# Designing a minibinder against a fibronectin type-III domain protein

A phenylalanine in a loop, flanked by two prolines, marks this site on a fibronectin type-III domain-containing protein from Flavobacteriaceae. Facing it is a 92-residue minibinder with four helices.

Target: MRLTTYILILITLVVQACNTSDDVANLGSELGDFNLVFPENGKICTEGTNVSNDIVSIPFRWSTSNNATSYKIEVITQKKEQKFEATVTTNSIEIDIPKGDQFTWNVIAVKESSSKQSNETWSFYSEGMTTSDHIPFPATITLTDNKDSTITILWEASDIDNDIDKYEVYIDTSKSTSTLIKTTENTTLKYPIDYDTIYYIQIITLDKKGNSSISKKEFKFTNN

Starting binder: QSQLEKIAKQIFNFVENPGPGGNIEDLLDQLGYDDEDIDDQQNQQAENLYNQIQQILEKLGDELSEEQKEILKKLLEALEKMYQKYYKRKAQ

Every statement about binding comes from prediction, and the structures too are computed rather than measured. Each round mutates the reference, the best design so far, and is judged against it. Mutations are always in the binder, and residues numbered 100 or higher belong to the target.

## Round 1: Q52L

Binder Q52, in helix 3, only grazes target I135, F137 and I160. With leucine, computed binding goes down sharply, and no reliable pose emerges. Such faint contacts do not explain the loss.

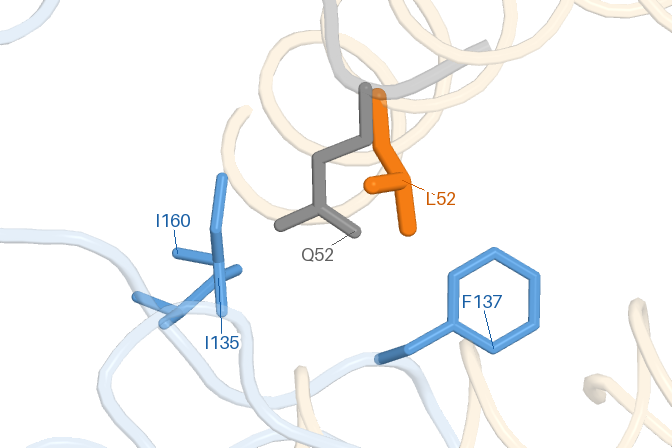
Q52L overlaid on the reference pose, with the old side chain gray, the new one orange and target I135, F137 and I160 blue. Here and below, any dashes link polar atoms that lie close in one sampled model; some don't hold up in repeat predictions, and the text doesn't count them.

## Round 2: Q41S/Q45Y

In helix 3, Q41 hydrogen-bonds to target S212 and touches I214. Q45 lies against I135, P138 and S213 and bonds to the I214 backbone. The variant scores far below the reference and cannot be placed confidently. Lost hydrogen bonds or tyrosine's bulk could be responsible.

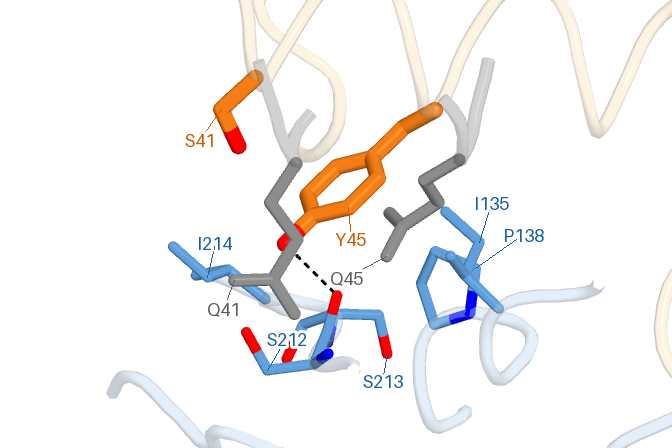
Q41S/Q45Y beside target I135, P138 and S212 to I214.

## Round 3: Q10M/N48W

Q10, in helix 1, hydrogen-bonds to the target backbone at P138, E156 and S158, and to the S158 side chain. N48, in helix 3, rests on I135. The result is a large predicted loss, with no dependable pose. Methionine cannot reproduce the amide's bonds, though the bulky tryptophan may also contribute.

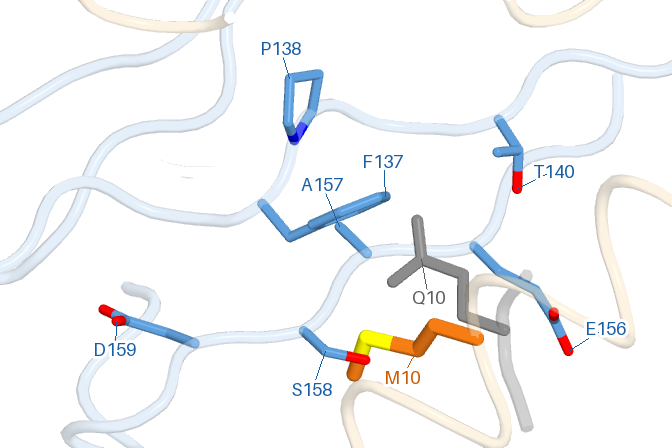
Q10M overlaid on the reference pose, near target F137, P138, E156 and S158.

## Round 4: F14M/Q45L

F14, in helix 1, leans on target T140, while Q45 bonds to the I214 backbone. This pair underperforms badly in silico, and its placement is uncertain. Removing either the aromatic ring or the hydrogen-bonding amide might account for that.

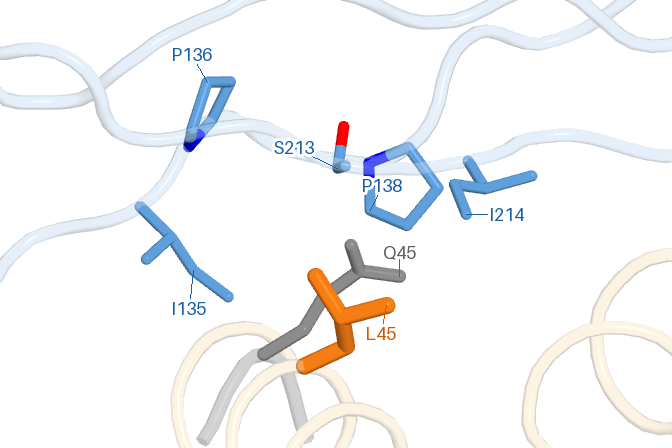
Q45L with target I135, P138, S213 and I214.

## Round 5: I11Y

I11, in helix 1, sits against the ring of target F137. The tyrosine variant is a much poorer predicted binder and lacks a convincing pose. Perhaps the space beside F137 cannot take a larger, hydroxyl-bearing side chain.

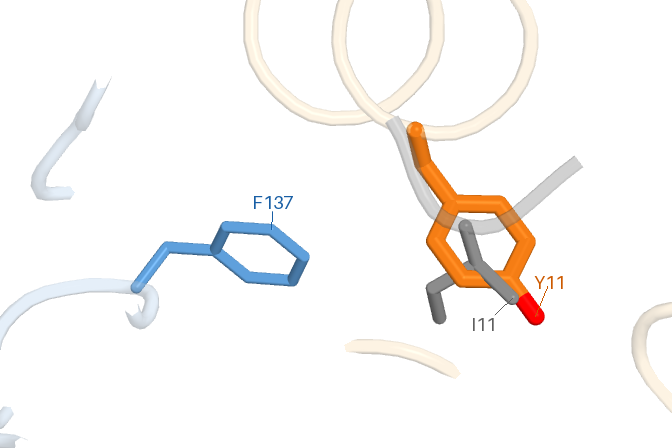
I11Y next to target F137.

## Round 6: Q52Y

Tyrosine now replaces the glutamine that brushes target I135, F137 and I160. Computed binding falls steeply, leaving no trustworthy pose. Since leucine also loses, the amide may matter more than its sparse contacts suggest.

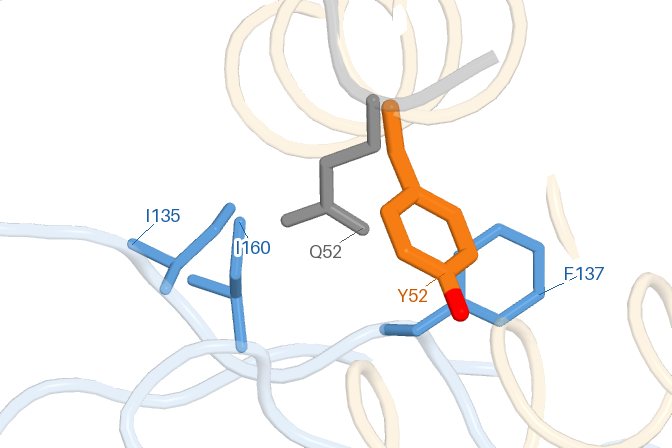
Q52Y overlaid on the reference pose, with target I135, F137 and I160.

## Round 7: F14L/N51T

F14 touches target T140, whereas N51, in helix 3, has no persistent partner. The variant scores well below the reference, with its binding mode unresolved. As in round 4, losing the ring is a plausible cause, but neither round isolates it.

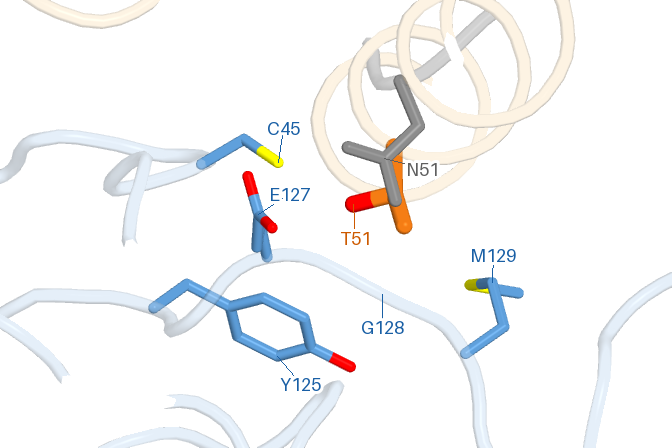
N51T with target C45, Y125, E127 and M129.

## Round 8: Q44S/Y83M

Binder Q44, in helix 3, makes no lasting target contact. Y83, in helix 4, bonds to the backbone of target G100 and touches Q102. The pair brings a predicted gain and becomes the reference.

S44 remains without a partner, M83 meets target I44, and Q10 loses its contact with F137. Flexible, nonpolar methionine may suit the isoleucine surface, but the credit cannot be assigned to either mutation alone.

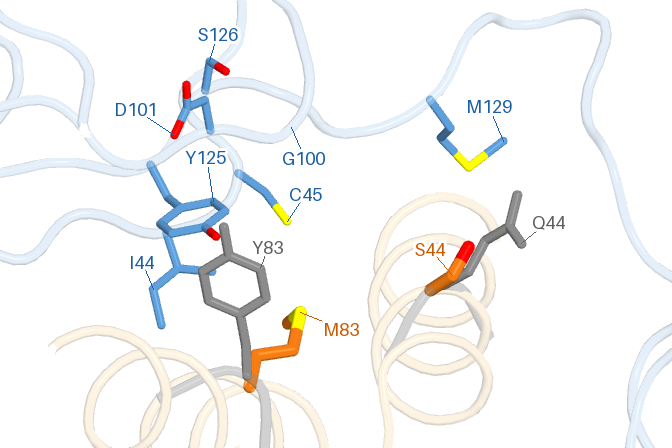
Q44S/Y83M with target I44, C45, G100 and Y125.

## Round 9: I7M/D26N

I7, in helix 1, nestles against target F137 and I160, and D26, in helix 2, forms a salt bridge with K217. Computed binding goes down a long way.

M7 keeps both neighbours, Q10 regains F137 and Q52 reaches H134, but N26 holds no stable contact. Neutralizing the charge opposite K217 is the likelier cause, although methionine may share the blame.

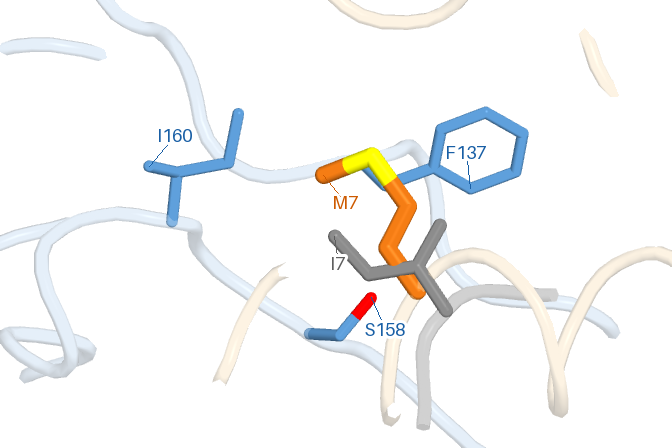
I7M beside target F137, S158 and I160.

## Round 10: Q10E

Q10 bonds to the target backbone at P138, E156 and S158. Glutamate, nearly identical in shape, gives a large predicted loss and no credible pose. Its carboxylate cannot donate hydrogen bonds, which suggests that backbone carbonyls here need a donor.

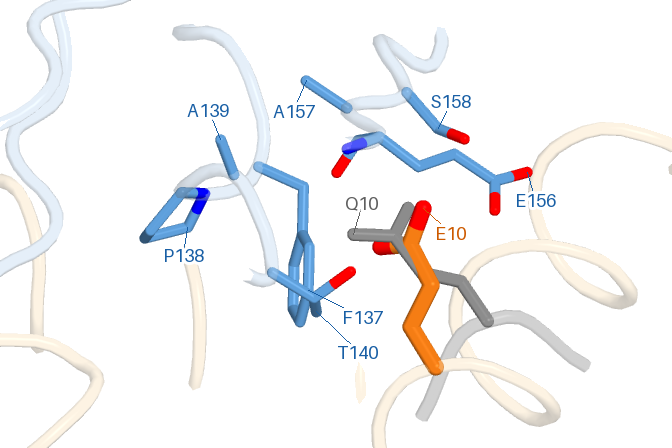
Q10E among target F137, P138, E156 and S158.

## Round 11: D26E

D26 pairs with target K217, and this mutation lengthens it by one methylene. The variant outperforms the reference in silico and replaces it.

E26 keeps the salt bridge, while Q52 loses touch with I160. The extra reach may let the charges meet more comfortably.

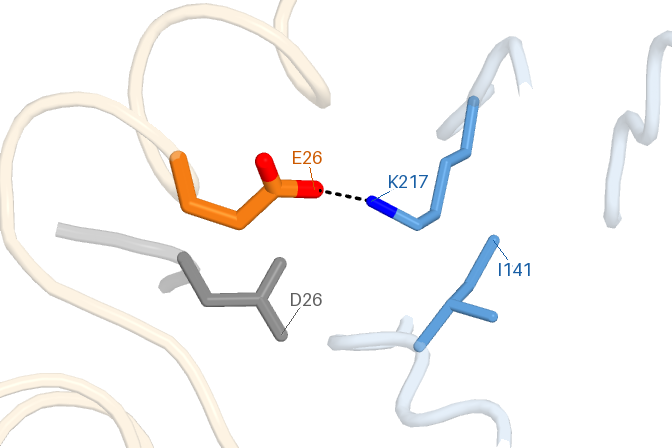
D26E with target I141 and K217.

## Round 12: Q10R/E80Q

Q10 links the target backbone around P138 and S158, while E80, in helix 4, has no consistent contact in the current reference. This is a far poorer predicted binder, with no settled pose. Arginine can donate hydrogen bonds but is probably too long here; an effect of E80Q cannot be excluded.

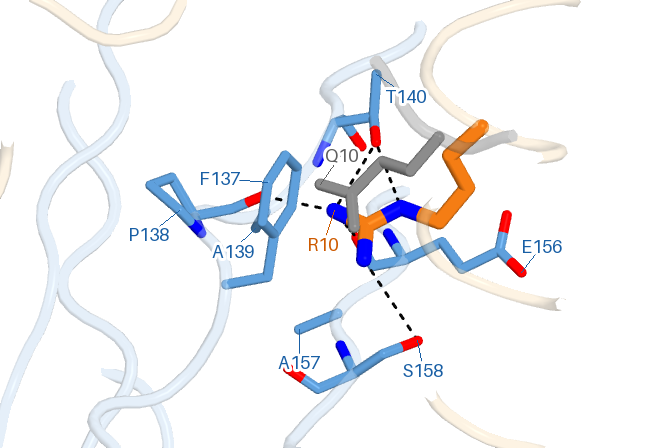
Q10R near target P138, T140, E156 and S158.

## Round 13: Q10V

Besides making hydrogen bonds, Q10 lies along target E156 and A157. Valine scores far below the reference and yields no reliable complex. Short and nonpolar, it presumably leaves the target's backbone groups unsatisfied.

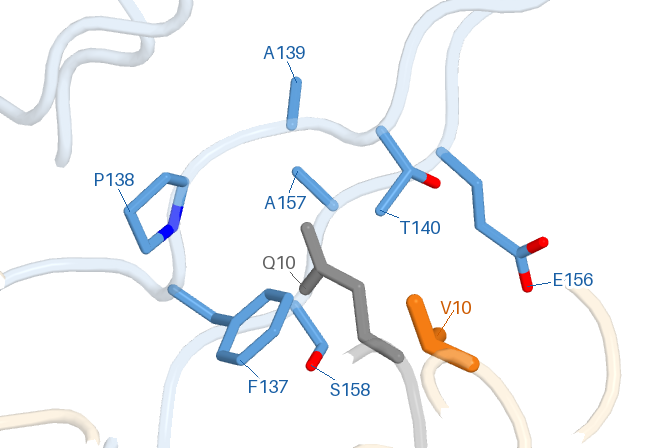
Q10V facing target P138, E156, A157 and S158.

## Round 14: F14Y/E58Q

F14 rests on target T140. E58, in helix 3, touches target C45 and sits near the like-charged E127. The predicted loss is large.

Y14 retains T140 and adds hydrogen bonds to K217 and the I141 backbone, while Q58 disengages. Binder N48 trades D133 for M129, and Q52 regains I160. These contacts do not readily explain the result: new bonds and the removal of a like charge guarantee nothing.

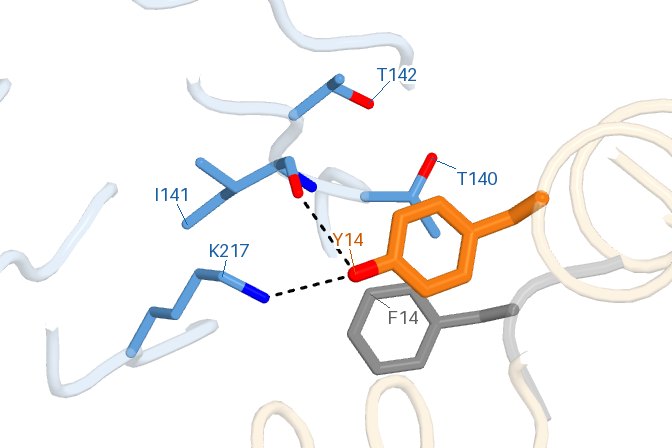
F14Y with target T140, I141, T142 and K217.

## Round 15: I11N/Y50Q

I11 contacts target F137, and Y50, in helix 3, lies against Y125. The pair underperforms heavily in silico.

N11 still touches F137 and bonds to S158, but Q50 only skims Y125. The binder shifts, and Q10 loses its bonds to the P138 and E156 backbone. Swapping two largely hydrophobic side chains for amides probably loosens the fit.

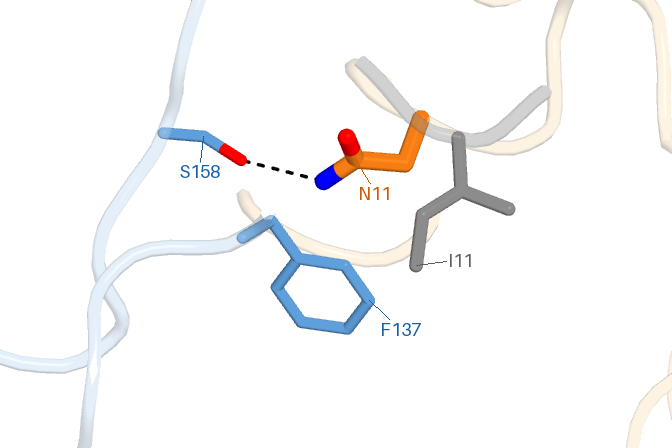
I11N beside target F137 and S158.

## The best design and what this target wants

The best design is the round 11 variant, D26E/Q44S/Y83M. It is a far better predicted binder than the start, with a confidently modelled interface.

Final binder: QSQLEKIAKQIFNFVENPGPGGNIEELLDQLGYDDEDIDDQQNSQAENLYNQIQQILEKLGDELSEEQKEILKKLLEALEKMMQKYYKRKAQ

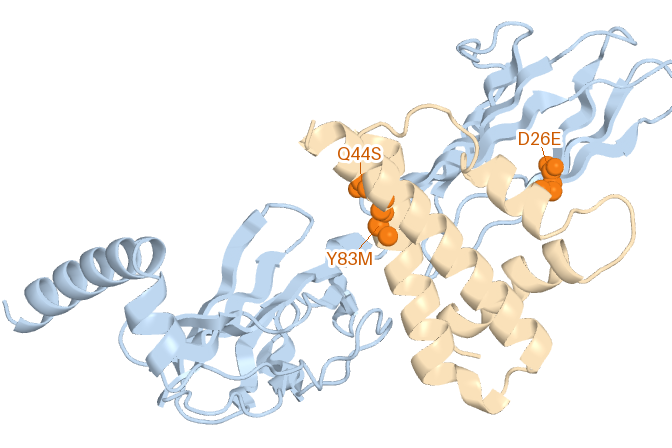
The final complex, with the target pale blue, the binder pale orange and side chains that differ from the start as orange spheres.

The predictions favor aliphatic side chains over the target's I135, F137, P138 and I160, supplied by binder L4, I7, I11, L31 and L49. Alongside them, aromatic F14 and Y50 cover T140 and Y125, though neither was mutated alone.

They also favor glutamines that bond to the target backbone: Q10 at P138, E156 and S158, Q30 at I141, Q45 at I214 and, in the final model, Q52 at D133 and I135. Acidic residues meet the target's lysines, with D35 opposite K216 and glutamate preferred to aspartate at position 26, opposite K217. Binder S44 and M83 are favored as a pair, although neither keeps a steady contact in the final model.

The clearest changes to avoid are glutamate or valine at position 10, tyrosine at 11, and leucine or tyrosine at 52. Paired mutations also caution against neutralizing position 26 or replacing F14 or Q45.